Our target was the glucose-subfamily IIA subunit of the PTS system from Actinomycetes.

Target sequence: MFGLGKKKVEFHPVFAGTVVPVTKVPDPVFSQGMLGEGYAVVPPVEADELVVCAPTDGTVAKIFKTLHAFTMHVDSGVDLLVHIGLDTVELRGEGFTALVEKGAQVTAGTPIMRVDAAALRAAGKDLITPVVFTEKVQVKSVGVNEGVAGLDDVAATVTLA

Starting minibinder: MKKKIKINSKIIDEFLEYFHKEFPDVEKDKELKKELRKLLKNKEVDYQEAAQIIFKDLQKEYA

In silico complex, binder last:
């Protein structure tokens, strides 16, 4: 249990990589905060495959039909979107394999989506993966721990409203 | 900044231009625009809140 007083929820990288603030994502929808505060993870340049894991305990609320994004609901009152790479909706599901179904209850680190990173890069896609907290009223603040991180490291902490 | 503003049709069009990469052709969907105008009519929201409301509606309809 994290802290006394204001409730906080810890979030992990969705894969091992480099954590950056969402403001560094090269897409104004994310970098300008249109979808909410958050972080992003840059995968290693040499990775041929990525397994995108749940960043925290919760329920997978939706997997987009094009498989490039999914949403989660955390019971303590956080909704989030994981968007795998940029402009990846254009791939129409190619290069993505869902490992869970809509409604799955998962823990941090549970594999959610397998990604053919080599194929996405060959298609010219940036694989930076934003994690954004899509309900502003749930969120008082987001602290982001920038830097190289593994799955067990805390990438961000949300203070609930 | 938490300045509340009234969201007009021009601002809705701007968000749909940003979101069309994620949801192709949404800027051409007249019924969607009509729904969004009704959803945001008389709401006092900031710019970010409007964006999140619009995206959530698009996600529900198009994802």
């Amino acid at each position: 249990m994290f802290g006394l007083g204001k409730k906080k929820v810890e979030f992990h990288p969705v894969f091992a990589g480099t954590v950056v603030p969402v403001t560094k994502v090269p897409d104004p929808v994310f970098s300008q905060g249109m979808l909410g505060e958050g972080y992003a993870v840059v995968p290693p340049v040499e990775a041929d495959e990525l397994v995108v894991c749940a960043p925290t305990d919760g329920t997978v609320a939706k997997i987009f039909k094009t498989l490039h994004a999914f949403t989660m609901h955390v019971d303590s009152g956080v909704d989030l979107l994981v968007h795998i790479g940029l402009d990846t909706v254009e791939l129409r599901g190619e290069g993505f394999t869902a490992l869970v179904e809509k409604g799955a209850q998962v823990t941090a680190g549970t594999p959610i989506m397998r990604v053919d990173a080599a194929a996405l890069r060959a298609a010219g896609k940036d694989l930076i993966t934003p994690v954004v907290f899509t309900e502003k009223v749930q969120v008082k603040s987001v602290g982001v721990n920038e830097g190289v991180a593994g799955l067990d490291d805390v990438a961000a902490t949300v203070t609930l409203a | 900044m938490k300045k509340k503003i009234k969201i007009n049709s021009k601002i809705i069009d701007e968000f749909l231009e940003y979101f069309h990469k994620e949801f192709p052709d949404v800027e051409k969907d007249k019924e969607l625009k009509k729904e969004l105008r009704k959803l945001l009519k008389n709401k006092e929201v900031d710019y970010q809140e409007a964006a999140q409301i619009i995206f959530k509606d698009l996600q529900k309809e198009y994802a």

However plausible they seem, all the structures and binding effects here were computed, and none was measured.

We began with F55V/Q59N, in the binder's third helix, which was predicted to diminish binding sharply. In the parent, meaning the best design so far, F55 rested against the target's L35 and L81, and Q59 against its K62 and F64. The shorter replacements may have fallen short of those surfaces, but the mutant could not be placed reliably on the target, and the pair did not tell us which mutation mattered. We kept the parent.

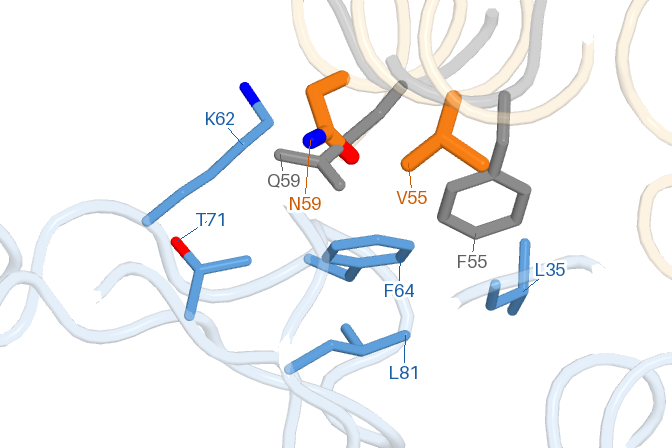
F55V/Q59N is overlaid on the parent's pose, with old side chains in gray, new ones in orange, and target residues L35, K62, F64, T71 and L81 in blue. The close-ups each come from a single predicted structure, whose polar contacts are dashed; the text goes by what most predictions agree on, which may be fewer bonds.

A51G, a turn earlier in that helix, was predicted to diminish binding and was dropped. The alanine's methyl group had touched the target's M34, and with glycine no dependable complex emerged. Glycine both removes that methyl and makes a helix more flexible, so either effect could have contributed.

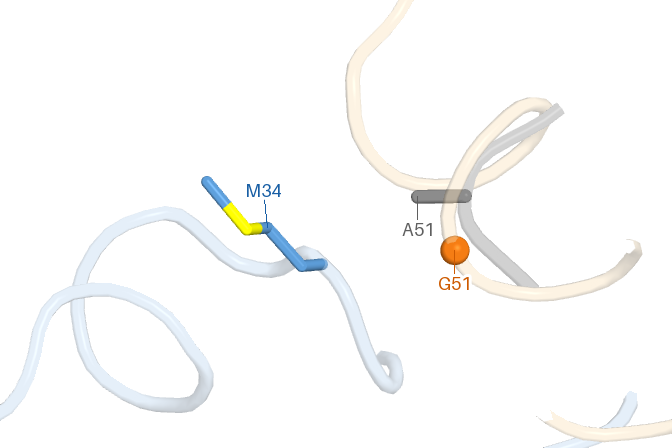
A51G is shown beside the target's M34.

With A51L, predicted binding also diminished, and alanine stayed. Leucine offered more hydrophobic surface to the target's M34, yet the binder's placement became uncertain. Perhaps the helix lay too close to the target to admit a larger side chain.

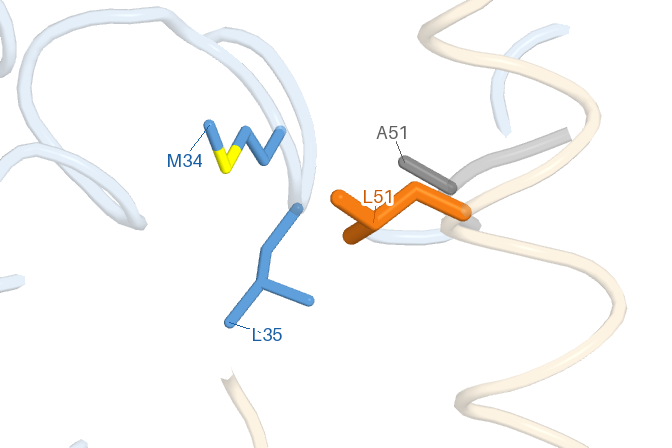
A51L appears with target residues M34 and L35.

F55W was predicted to diminish binding greatly, so we set it aside. Phenylalanine had fitted against the target's L35 and L81, whereas tryptophan gave no trustworthy arrangement. Both are aromatic, which suggested that the size and shape of the ring mattered.

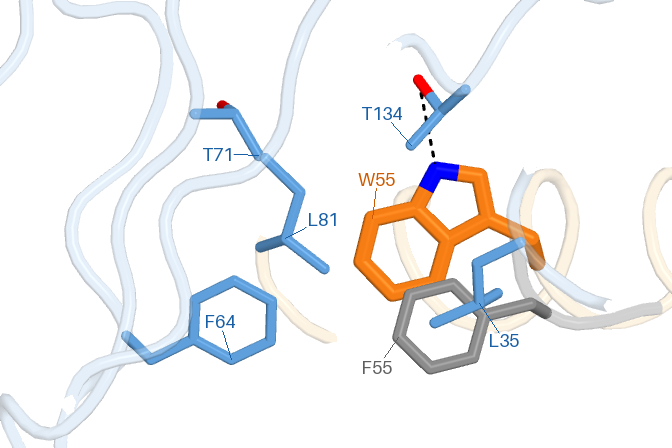
F55W is drawn among target residues L35, F64, T71, L81 and T134.

In the first helix, E22K strongly diminished predicted binding and was rejected. The glutamate had hydrogen-bonded to the target's H68 and H83 while lying against H68. Lysine reverses the charge and cannot accept hydrogen bonds as a carboxylate does, a likely reason why this design found no well-defined place on the target.

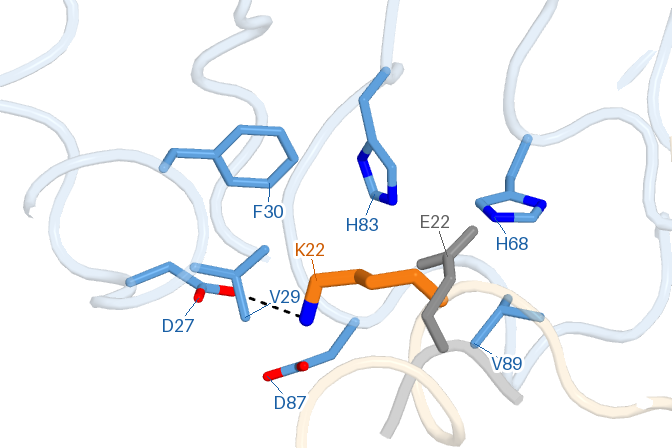
E22K is shown with nearby target residues, including D27, H68, H83 and D87.

Back in the third helix, A51I was predicted to diminish binding severely. Alanine's contact with the target's M34 gave way to an unreliable model. Isoleucine branches right next to the backbone, which is awkward in a tightly packed helix. Taken with glycine and leucine, it suggested that a methyl group was about the size this spot could use, and we retained A51.

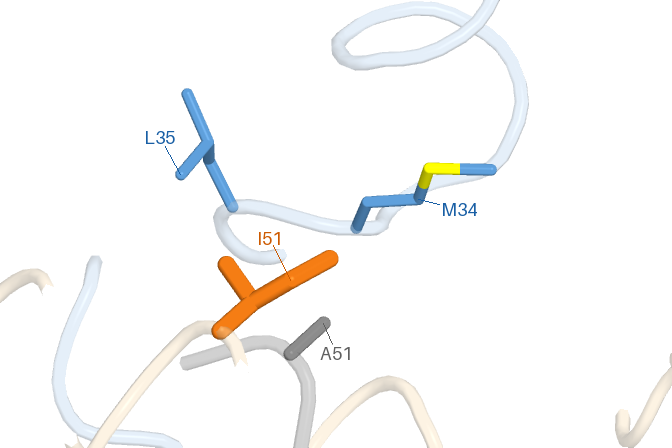
A51I is seen next to the target's M34 and L35.

For Q48L/K56E/A63Q, the prediction was greatly diminished binding, and the parent stood. Binder Q48 had hydrogen-bonded to the backbone of target G33, K56 had formed a salt bridge with target E135, and A63 had met the target's F64 and K65. Leucine cannot make that side-chain bond, and glutamate would face a like charge. Both were reasonable suspects, but with simultaneous mutations and no credible complex, we could not assign the loss.

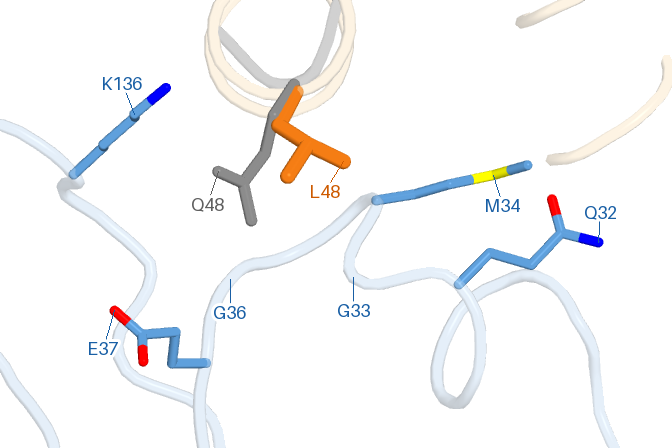
Q48L is overlaid on the parent's pose near target residues Q32, G33, M34, G36, E37 and K136.

A63G, at the binder's C-terminus, was predicted to boost binding and became the parent. Alanine had leaned on the target's F64 and shared a backbone hydrogen bond with its K65, while glycine only grazed those residues and K62. The contacts, having thinned, did not explain the gain.

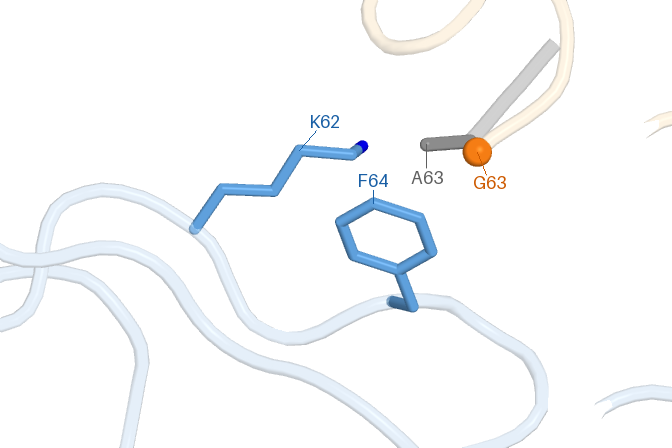
A63G is shown with the target's K62 and F64.

Then came F15I/Y18F in the first helix, which boosted predicted binding and was carried forward. I15 kept the contact with target M34. Without its hydroxyl, the ring at binder position 18 moved from the target's P28, V29 and M34 to its V29, F30 and L35. Nearby, binder E14 reached target P28 and Q32, and binder Y47 reached M34, although F19 lost its hold on V29 and M34, and Q52 lost a bond to the target's T134 backbone. A wholly nonpolar ring may have suited this greasy patch, but neither mutation was tested alone.

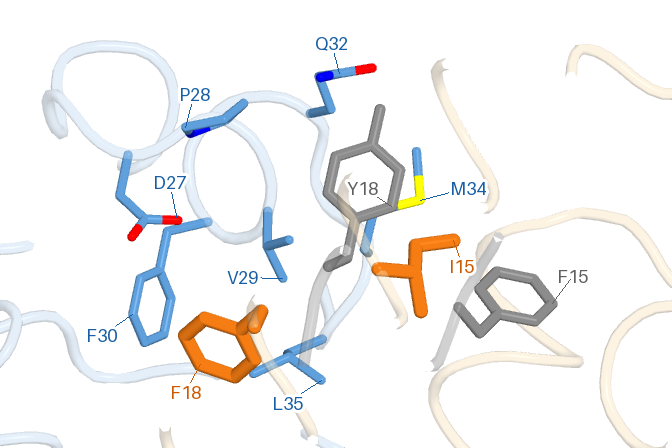
F15I/Y18F is drawn with target residues including P28, V29, F30, M34 and L35.

F18K/P24G/F55Y left predicted binding essentially unchanged and was not adopted. K18 touched the target's M34 in place of V29, F30 and L35, while binder loop position 24 still just skimmed target V89. Y55 preserved the contacts with target L35 and L81 and added T134. Binder F19 regained V29 and M34, but E14 lost its partners and K21 its salt bridge to target D87. Gains and losses may have cancelled, so tyrosine looked tolerable at 55, at least in this company.

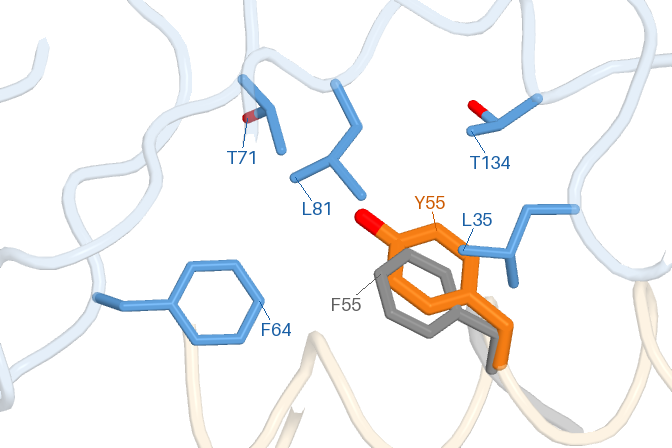
F55Y appears among target residues L35, F64, T71, L81 and T134.

E14I, in the first helix, made no real difference to predicted binding, and the parent stayed. Isoleucine still lay against the target's P28 but gave up the hydrogen bond to its Q32. Elsewhere, binder Q52 gained bonds to the target backbone at F133 and T134, and Y47 slipped off M34. The bond to Q32 seemed dispensable.

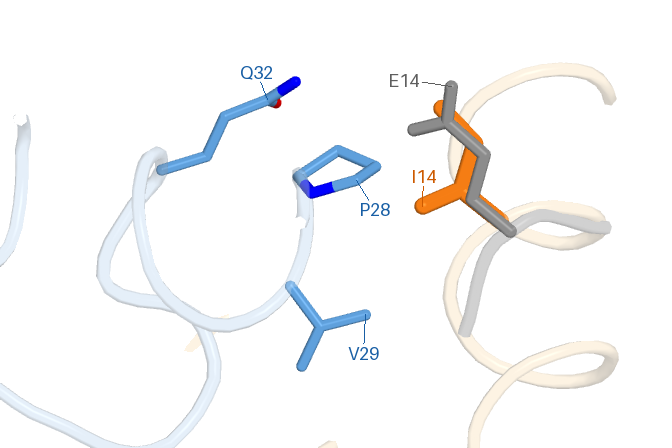
E14I is shown beside the target's P28, V29 and Q32.

Further along that helix, F19M was predicted to diminish binding and was discarded. Old and new side chains alike only brushed the target's L35, so direct contact explained little. However, binder E14 lost target P28 and Q32, and F18 traded target F30 for M34, hinting that F19 helped hold its neighbours in position.

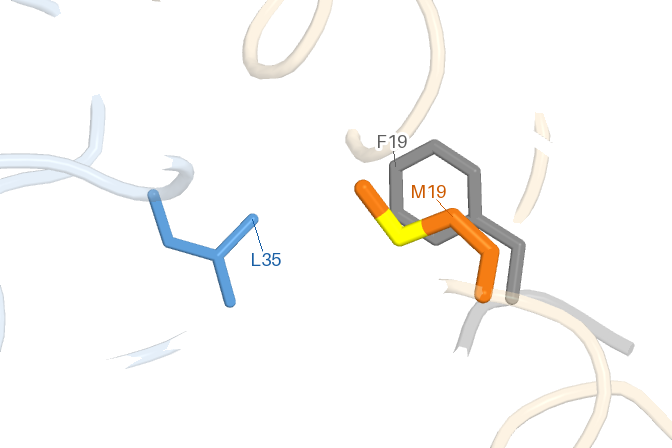
F19M is drawn next to the target's L35.

Predicted binding diminished steeply with F23L, in the loop after the first helix, so we kept phenylalanine. Its ring had sat against the target's F64, and the leucine design could not be positioned with confidence. A smaller, nonplanar side chain was presumably a poor substitute in that aromatic pairing.

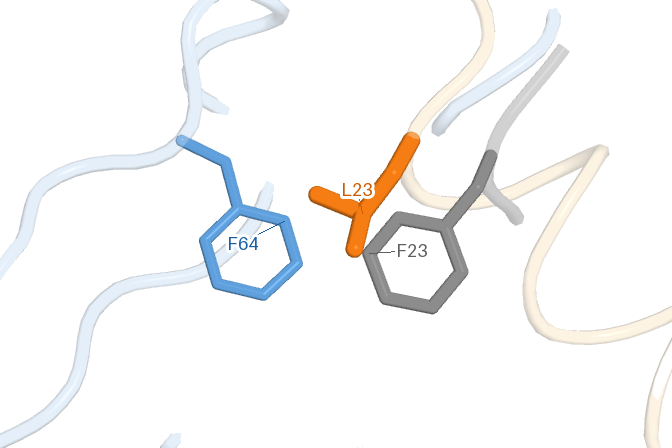
F23L appears with the target's F64.

F55M was predicted to diminish binding by a wide margin, and it too was left behind. Methionine is hydrophobic and flexible, but it yielded no convincing complex. The target's L35 and L81 seemed to need the flat, rigid face that phenylalanine had presented.

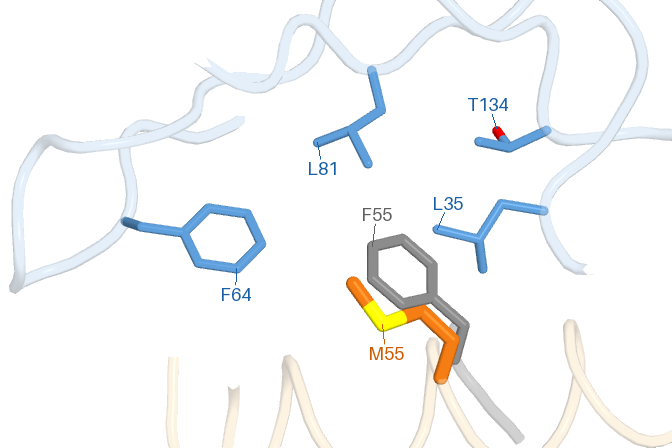
F55M is shown with target residues L35, F64, L81 and T134.

On its own, F55V heavily diminished predicted binding and was not kept. The ring's contacts with target L35 and L81 again gave way to an uncertain placement, so valine could do this damage without Q59N. Across the substitutions at 55, a single six-membered aromatic ring looked like the best fit.

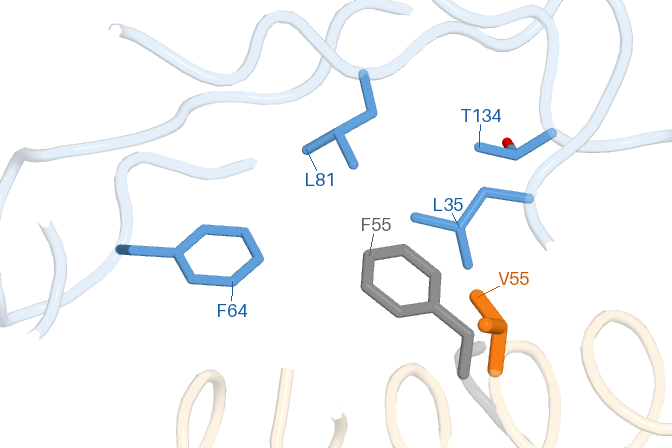
F55V is seen among the target's L35, F64, L81 and T134.

With Q48S, early in the third helix, binding was predicted to diminish drastically. Glutamine had hydrogen-bonded to the target's G33 backbone and K136, and had nestled against G33 and M34. Serine retained only the bond to K136, probably because it was too short to span the site. First-helix contacts shifted as well, with binder I15 leaving M34. Glutamine stayed.

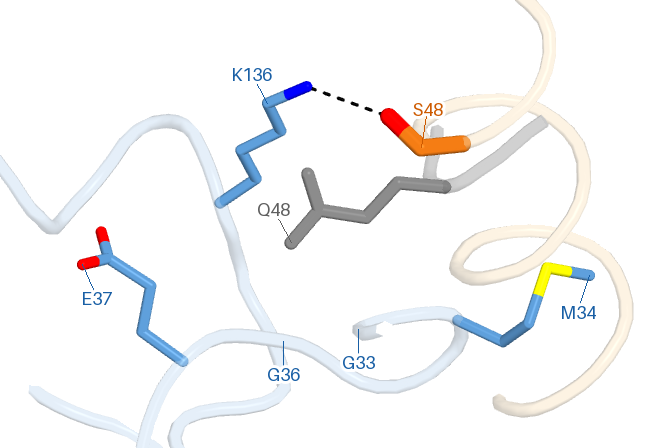
Q48S is drawn with target residues G33, M34, G36, E37 and K136.

Near the other end of that helix, Q59T was predicted to boost binding and gave us a new parent. Threonine touched the target's F64, as glutamine had. The differences lay elsewhere: binder D25 formed a salt bridge with target K65, and Q52 bonded to the target backbone at F133 and T134. The compact side chain may have let the binder settle more favorably, though the same Q52 bonds had appeared with E14I without a benefit.

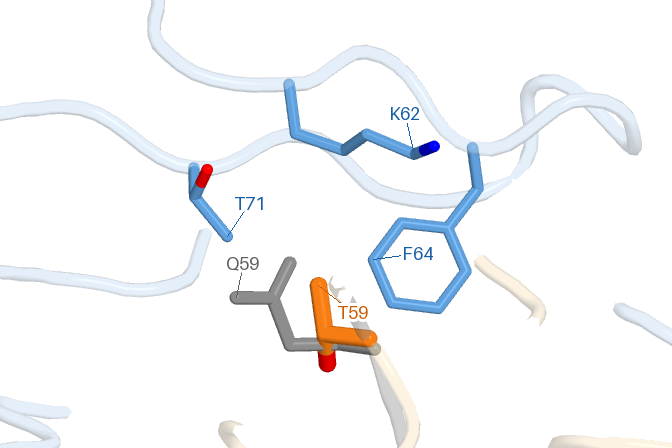
Q59T appears beside the target's K62, F64 and T71.

E14I/Y47F/K60D boosted predicted binding and was adopted. I14 gave up the bond to target Q32 and lay against both P28 and M34. In the third helix, F47 stayed on M34, and D60, like the lysine before it, made only glancing contact with target K62. Binder I5 also reached M34, I15 reached V29, and K21 gained a salt bridge to target E90. A more hydrophobic enclosure for M34 and a complementary charge near K62 were both plausible contributors. E14I alone had been neutral in an earlier parent, and no single mutation could claim the gain.

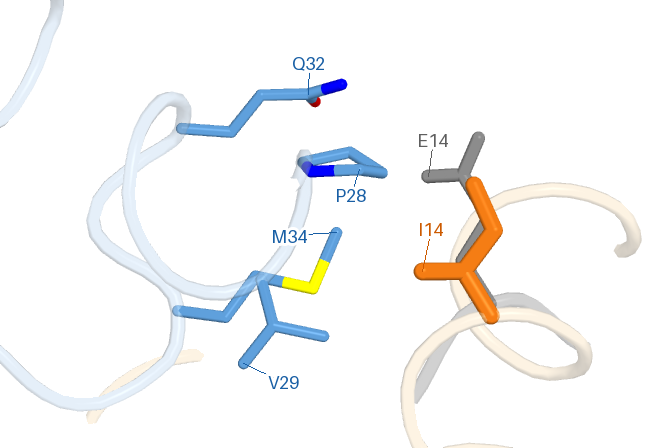
E14I is shown with target residues P28, V29, Q32 and M34.

That design was the best overall. It carried E14I/F15I/Y18F/Y47F/Q59T/K60D/A63G, had a confidently modelled interface, and was predicted to bind far better than the starting minibinder.

Final sequence: MKKKIKINSKIIDIILEFFHKEFPDVEKDKELKKELRKLLKNKEVDFQEAAQIIFKDLTDEYG

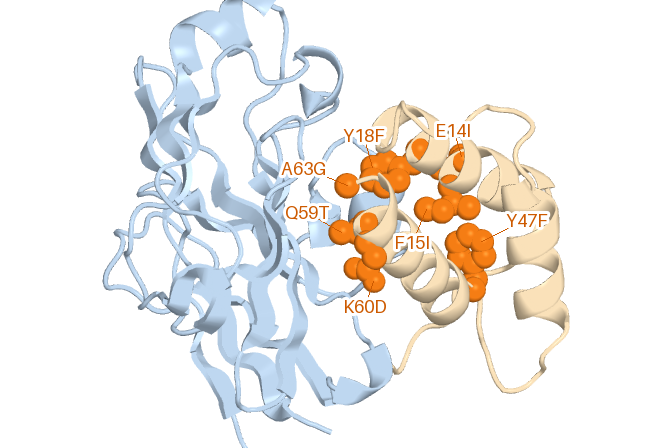
The whole final complex is shown with the target in pale blue, the binder in pale orange, and side chains that differ from the start as orange spheres.

So what did this target want from a binder? The predictions favored a close hydrophobic cover over its P28, V29, F30, M34 and L35. The binder's I5, I11, I14, I15 and F47 gathered around M34, while F18 spanned V29, F30 and L35. They also favored phenylalanine at 55 against target L35 and L81, and phenylalanine at 23 with a compact threonine at 59 against target F64.

Around that core, the favored polar side chains were glutamate at 22 for the target's H68 and H83, and glutamine at 48 for its G33 backbone. Binder Q52 bonded to the target backbone too, and salt bridges joined binder K21 to target D87 and E90, D25 to K65, D46 to K136, and K56 to E135, although none of these was tested in isolation.

The predictions argued against reversing the charge at 22, shortening 48 to serine, and replacing the alanine at 51 with anything as small as glycine or as bulky as leucine or isoleucine. They also disfavored giving up the rings at 19, 23 and 55, or enlarging 55 to tryptophan. At those positions, a side chain apparently needed a matching shape as well as hydrophobicity.